Scientist: The site on our target, a KaiC-like domain-containing protein from Salinigranum, mixes exposed hydrocarbon with acidic and basic side chains. How does a small binder cover the greasy parts while accommodating the charges around them?

The target sequence is: MSGDRRAVRGEHGLSAVELLPRLKREGCNLLVSGAVSETTANRASQLLLGSADIERKRVLVRTEKTGPVDGLLPPGVSADDRDVRVVQYRPCPEDADPLASLARRVAEAVTALDSLSPPLVGGELRLVVTSLESILADHDVLAIEQFLRCVTDAVSGVRGMGHYRYADSRAGLSSLPTERLFDAFVDLRDTPDAGQRLSIPSRQSTDWLDL

The starting 72-residue minibinder is: GSTEEELEEARRKFREIAEELMEAIENEEDERKLRRLYKEAIEIIAEYPDLPPEMRKELRPVEREAVNVILQ

Folding the sequences together gives this model.
């Protein structure tokens, strides 16, 4: 009986959960995607930006033109805190490469936070890029890929945790090398309940977890 | 086939491993220990097919705890 079980097994893969300690220790970049309400996306970002009870340094990369940042931040964290940097994408006609300019400002914000005393430890830096769809509308794929490589590299350089939001199915990003750009994927849903599901290539996804 | 006693023992062992997983997550133990424990829990389900296939959902609190501890 036991020997034949080995011959027929295969679908009992290891969960993405097993890798979470390494992702926190070494830093990671996560694609967060789903056609969900802003409320659901913001709940996921609040978790990923970390509770106010835990010391975190935060970079908010706003790619929408307007709107408050309040919904992104966990309760007890203000955009005015010295440990929060907001980098607003504001392209102007005179800028020949506005995504490169944005990436430089993001790297500067990360460096500024890493220069505080004490320096950043693994998992301490938290970064969000609020809307990939906002920059996909106006830039070619190579410019987007270069921007993402610059930002993901800056986050990895301090062993931080970055997440990059896309308000649709991640299948809509098939023109980008998402498995090379990102270490993990978070799928979001609104129905039947607001939820998230973590997956890593070659690992079994988590179940749907309430947000 | 498994007897009722064997299934009850398998359930107890599975839940003991789930508790050990929760403790390992709270102590922020490394990925190798989490991998080993998770594999042991899944192998019980594979070894005892008379257990409900939904028993894997009893690991959902472990997954939730891991996400909450690590991602925050």
């Amino acid at each position: 009986m036991s020997g034949d079980r080995r011959a027929v097994r295969g679908e009992h893969g290891l969960s993405a959960v097993e890798l979470l300690p390494r992702l926190k220790r070494e830093g990671c970049n996560l694609l967060v995607s789903g056609a969900v309400s802003e409320t659901t996306a913001n709940r996921a970002s609040q978790l990923l930006l970390g509770s106010a009870d835990i010391e975190r340094k935060r970079v908010l990369v706003r790619t929408e033109k307007t709107g408050p940042v309040d919904g992104l931040l966990p309760p007890g964290v203000s955009a005015d805190d010295r440990d929060v940097r907001v980098v607003q994408y504001r392209p102007c006609p005179e800028d020949a490469d506005p995504l490169a300019s944005l990436a430089r400002r993001v790297a500067e914000a990360v460096t500024a936070l890493d220069s505080l005393s004490p320096p950043l430890v693994g998992g301490e830096l938290r970064l969000v890029v609020t809307s990939l769809e906002s920059i996909l509308a106006d830039h070619d794929v190579l410019a987007i890929e270069q921007f993402l490589r610059c930002v993901t590299d800056a986050v990895s350089g301090v062993r931080g945790m970055g997440h990059y939001r896309y308000a649709d199915s991640r299948a809509g990003l098939s023109s980008l090398p998402t498995e090379r750009l990102f270490d993990a994927f978070v799928d979001l849903r609104d129905t039947p309940d607001a939820g998230q599901r973590l997956s890593i290539p070659s690992r079994q996804s988590t179940d749907w977890l309430d947000l | 086939g498994s007897t009722e006693e064997e299934l009850e023992e398998a359930r107890r062992k599975f839940r003991e491993i789930a508790e050990e997983l929760m403790e390992a997550i709270e102590n922020e133990e490394d990925e190798r220990k989490l991998r080993r424990l998770y594999k042991e829990a899944i192998e019980i389900i594979a070894e005892y097919p008379d257990l409900p296939p939904e028993m894997r959902k009893e690991l959902r609190p472990v997954e939730r705890e891991a996400v909450n501890v690590i991602l925050q």

Colleague: It mainly uses its second and third helices. All the structures and binding effects here are computed, not measured. Each variant is compared with the reference, the best design so far.

Scientist: Does E63D+L71N tend to improve or spoil predicted binding?

Colleague: It tends to spoil it badly. In the reference, binder Glu63 lies against target Val17, Thr206 and Leu209 and hydrogen-bonds to the Asp207 backbone, while binder Leu71 touches target Leu48. The variant has no reliable docked position. Lost reach or lost hydrophobic surface could be responsible, but the two substitutions cannot be separated.

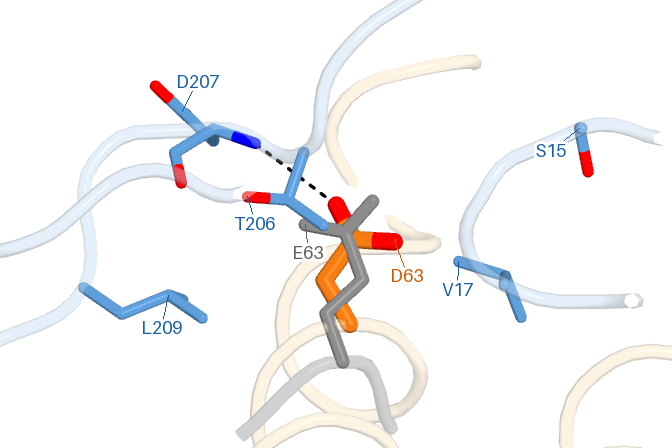
E63D near target Val17, Thr206, Asp207 and Leu209, with the old side chain gray, the new one orange and target residues blue. Here and below, any dashes link polar atoms that lie close in one sampled model; the text goes by what most predictions agree on, which may be fewer bonds.

Scientist: Should I expect R35Y+Q72I to leave binding intact, or change it?

Colleague: Expect a change, much for the worse. Binder Arg35 forms a salt bridge with target Glu18, and Gln72 rests against target Leu47. With both replaced, no convincing complex emerges. Tyrosine cannot supply that salt bridge, though isoleucine may share the blame.

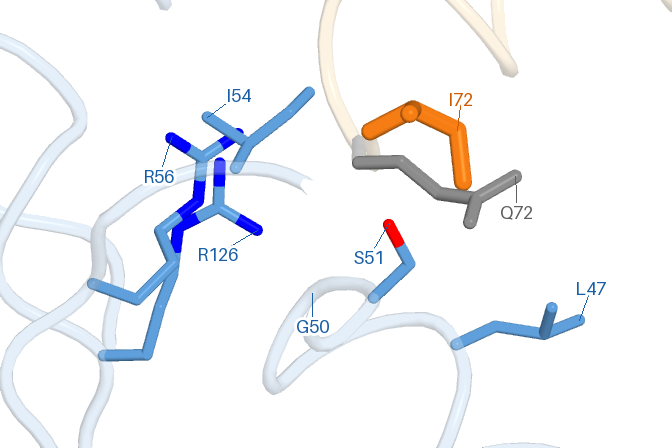
Q72I with target Leu47, Ser51, Ile54 and Arg56.

Scientist: Is predicted binding preserved, improved or reduced following E47D+V69E?

Colleague: Preserved. Binder position 47 has no lasting target contact with either acid, and position 69 only grazes target Lys24 as valine or glutamate. The starting design remains the reference.

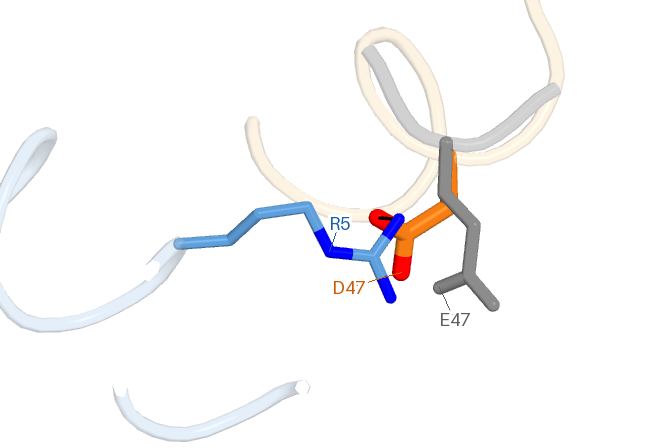
E47D with target Arg5.

Scientist: Assume R56M+E63N is introduced. Is binding predicted to drop?

Colleague: Yes, steeply. Binder Arg56 only brushes target His12 and Gln204, whereas Glu63 sits well within the interface. The variant has no dependable placement, so there are no new contacts to show which substitution matters.

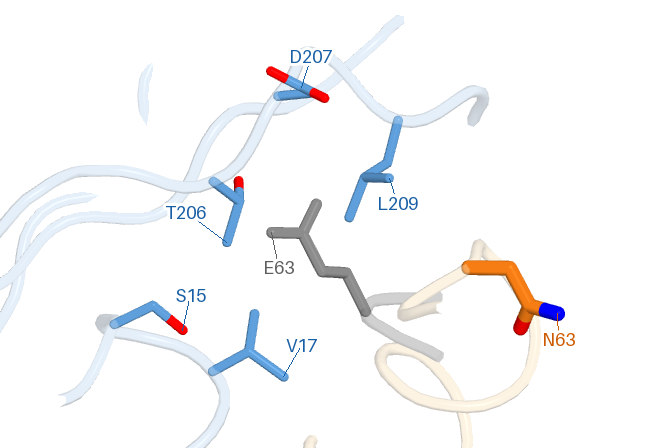
E63N, from the R56M+E63N variant, with target Val17, Thr206, Asp207 and Leu209.

Scientist: Does E63N alone tend to help or hurt in the predictions?

Colleague: It seems to do neither. Binder Asn63 keeps target Val17 and Leu209 but gives up Thr206 and the hydrogen bond to Asp207. New contacts, such as binder Asn68 against target Leu47, may compensate. So E63N alone does not account for the previous drop.

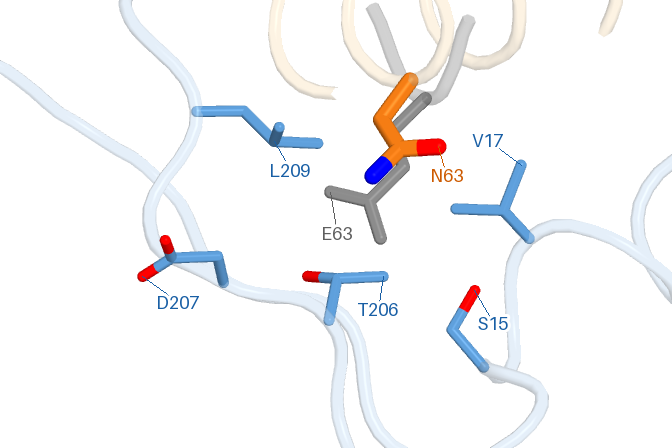
E63N on its own, with target Val17, Thr206, Asp207 and Leu209.

Scientist: Should I expect K39H+R56M to change binding?

Colleague: No, it is predicted to stay intact. Binder position 39 loses a glancing contact with target Leu14, and Met56 still skims target His12. R56M and E63N are thus each tolerated in another setting, suggesting that their combination causes the earlier loss.

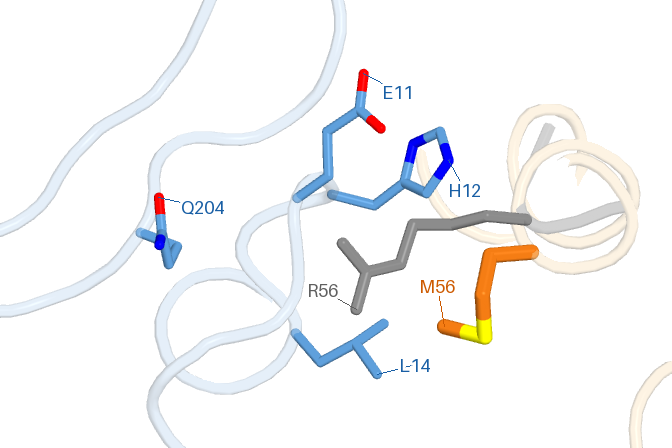
R56M with target Glu11, His12, Leu14 and Gln204.

Scientist: Following E47F, is computed binding preserved, improved or reduced?

Colleague: Preserved. Like glutamate, phenylalanine at binder position 47 makes no persistent contact with the target, so the ring apparently has nothing to bury against.

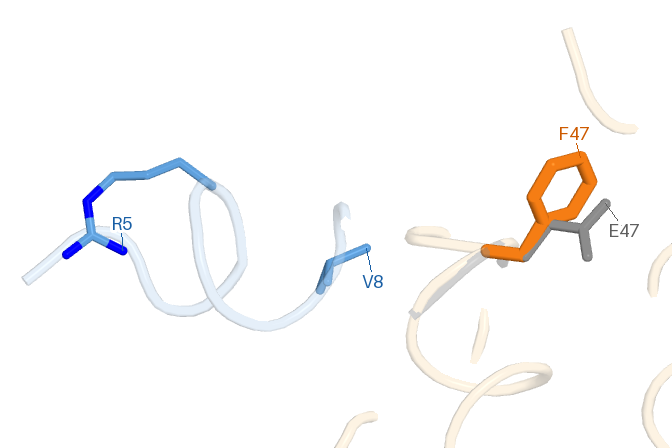
E47F with target Arg5 and Val8.

Scientist: Assume E31K is introduced. Is binding predicted to drop?

Colleague: Yes, sharply. Binder Glu31 lies against target Arg22 and forms a salt bridge with Arg25. With lysine, the binder finds no credible position. The likely reason is that a positive charge now faces those arginines.

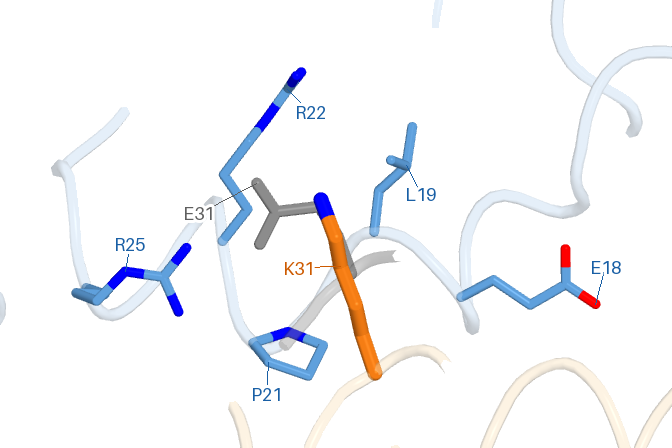
E31K with target Glu18, Pro21, Arg22 and Arg25.

Scientist: Does R64K tend to improve or spoil modelled binding?

Colleague: Neither, it seems. Binder Lys64 keeps the salt bridge that arginine makes with target Asp210, so either base appears to serve.

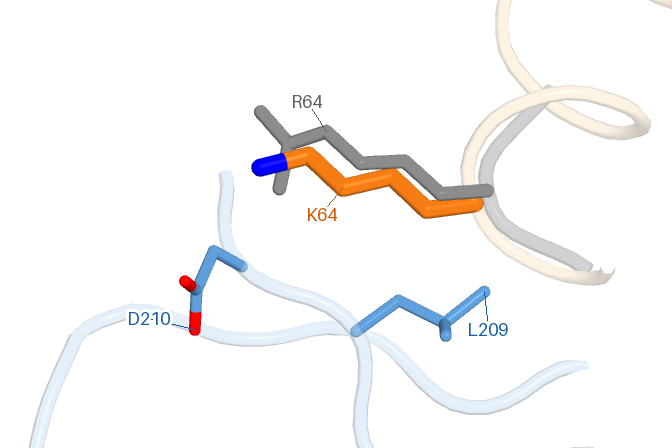
R64K with target Leu209 and Asp210.

Scientist: Should I expect Q72R to leave binding intact?

Colleague: Yes, the prediction is about the same. The binder's last residue trades target Leu47 for Ile54, keeps a backbone hydrogen bond with target Arg56 and adds one with Lys24. Meanwhile binder Leu71 loses target Leu48, so gains and losses may cancel. We still have the starting design as reference.

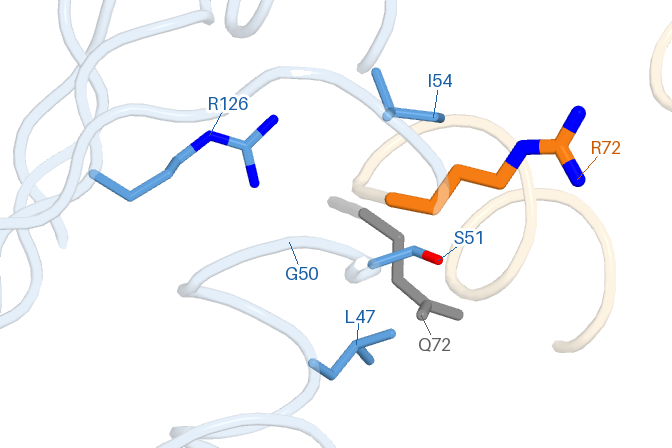
Q72R with target Leu47, Ser51, Ile54 and Arg126.

Scientist: Is predicted binding preserved, improved or reduced following R64Q+I70E?

Colleague: Improved, and this becomes the reference. Binder Gln64 replaces the salt bridge to target Asp210 with a hydrogen bond to its backbone, and lies against Leu209 and Asp210. Binder Glu70 still covers target Leu20 and Pro21, presumably with its hydrocarbon stem, but no longer packs against Lys24.

The binder also shifts: its Tyr38 gains a hydrogen bond to target Ser15, while its Glu31 leaves target Arg22 and Arg25. Neither substitution can take sole credit.

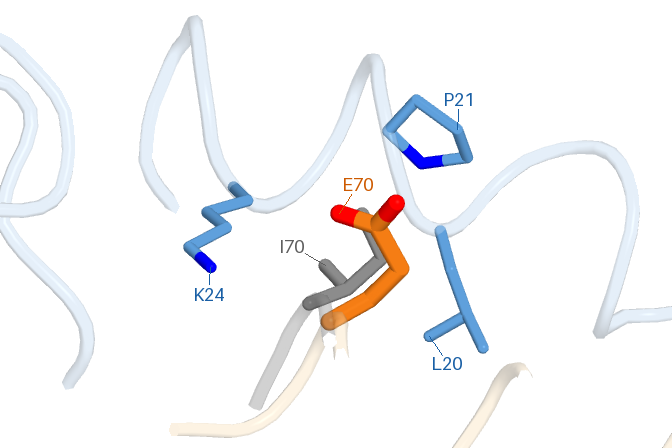
I70E with target Leu20, Pro21 and Lys24.

Scientist: Assume E31D is added to that. Is binding predicted to drop?

Colleague: No, it is predicted to stay level. In this arrangement neither acid at binder position 31 holds a target contact, so shortening it apparently costs nothing. The reference stays R64Q+I70E.

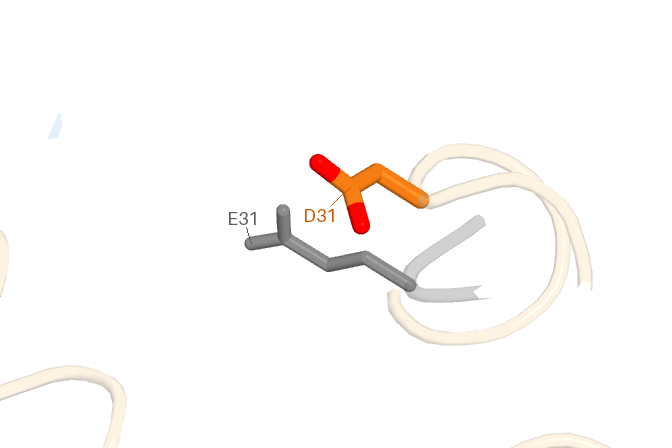
E31D, with no target residue near enough to be drawn.

Scientist: Does P52E tend to improve or spoil predicted binding?

Colleague: It tends to improve it, and is carried forward. Neither proline nor glutamate at binder position 52 keeps contact with the target, yet the binder moves. Its Glu31 regains target Arg22 and the Arg25 salt bridge, and its Leu34 meets target Pro21, while its Tyr38 loses the hydrogen bond to Ser15. The effect looks indirect, perhaps because replacing proline alters the start of the third helix.

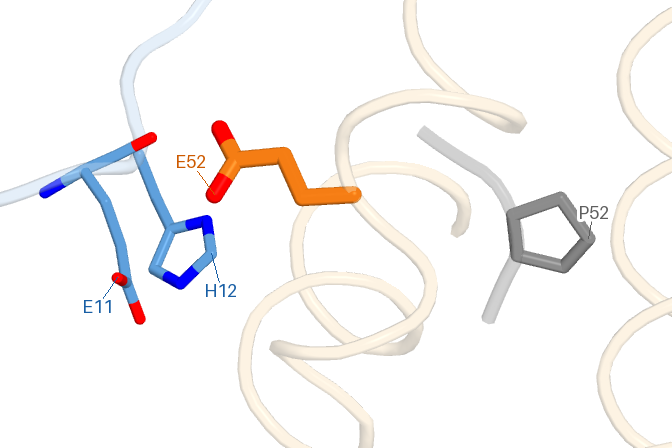
P52E with target Glu11 and His12, the old binder laid onto the new pose.

Scientist: Should I expect E31D+L71Y to leave binding intact, or change it?

Colleague: Expect a change for the better, and both join the reference. Binder Asp31 keeps the salt bridge to target Arg25 but stops touching Pro21 and Arg22. Binder Tyr71 retains leucine's contacts with target Leu47 and Leu48 and its backbone hydrogen bond with Arg126. It gives up Leu20 but reaches Gln196, both touching it and hydrogen-bonding to it.

A ring with a polar tip plausibly suits this greasy patch with an amide at its edge. Still, E31D's earlier neutral result comes from a different arrangement, so tyrosine's share is uncertain.

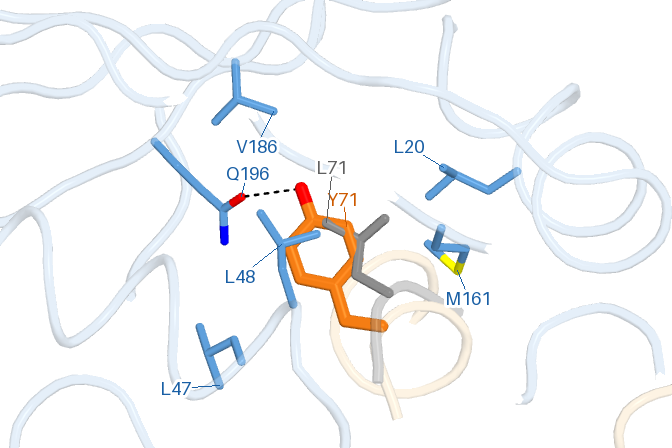
L71Y with target Leu20, Leu47, Leu48 and Gln196.

Scientist: Following V67A, is computed binding preserved, improved or reduced?

Colleague: Greatly reduced. Binder Ala67 still touches target Leu209, as valine does, but the binder shifts. Its Arg35 loses the salt bridges to target Glu11 and Glu18 and ends up near the like-charged Arg25. Valine's extra bulk probably helps seat the helix, so it stays.

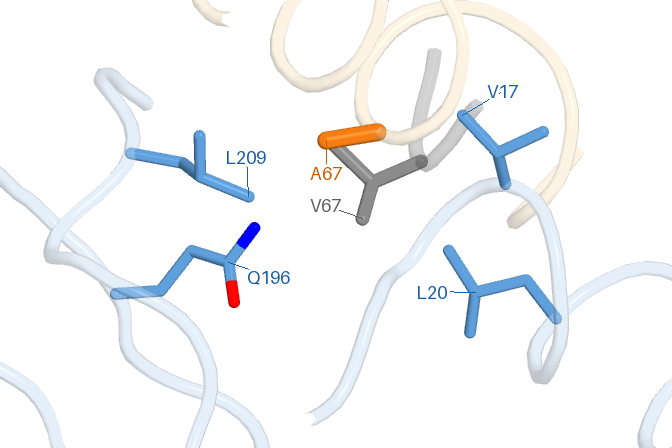
V67A with target Val17, Leu20, Gln196 and Leu209.

Scientist: Assume V69S is introduced. Is binding predicted to drop?

Colleague: Yes, by a lot. Valine and serine at binder position 69 both merely graze target Lys24, yet binder Arg35 again loses target Glu11 and Glu18. The local contacts do not explain this, and V69E is tolerated alongside E47D in the starting design. The reference is unchanged.

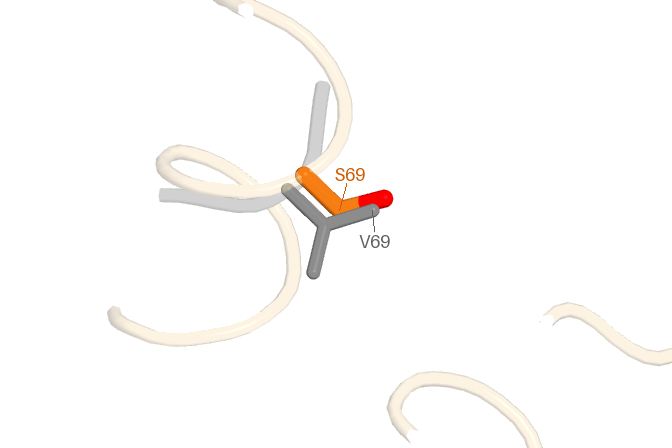
V69S, with no target residue close enough to show.

Scientist: Which design comes out best overall?

Colleague: The one carrying E31D+P52E+R64Q+I70E+L71Y. It is predicted to bind far better than the start, with a confidently modelled interface.

Its sequence is: GSTEEELEEARRKFREIAEELMEAIENEEDDRKLRRLYKEAIEIIAEYPDLEPEMRKELRPVEQEAVNVEYQ

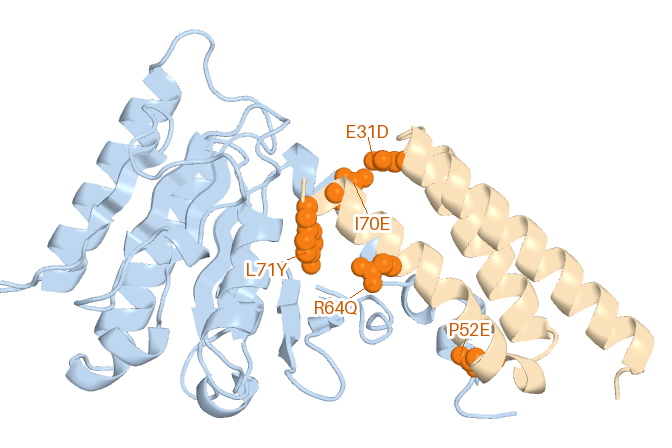
The whole final complex, with the target pale blue, the binder pale orange and side chains that differ from the start as orange spheres.

Scientist: What does this target want from a binder?

Colleague: The predictions favor hydrophobic cover with polar groups matched to its edges. On the binder's third helix, that means valine's bulk at 67 against target Leu209, and tyrosine at 71 spanning target Leu47, Leu48 and Gln196. Binder Glu63 lies across target Val17 and hydrogen-bonds to Ser15 and the Asp207 backbone, although asparagine is tolerated there in the starting design. Binder Gln64 and Glu70 are favored as a pair, the former meeting the target's Asp210 backbone, the latter covering Leu20 and Pro21 and now forming a salt bridge with Lys24.

On the second helix, the predictions favor an acid at 31, facing target Arg25, and arginine at 35, between target Glu11 and Glu18. Away from the interface, they prefer glutamate to proline at binder position 52, while changes at 47 make little difference.

They argue against lysine at 31, alanine at 67 and serine at 69, and against the pairs E63D+L71N, R35Y+Q72I and R56M+E63N.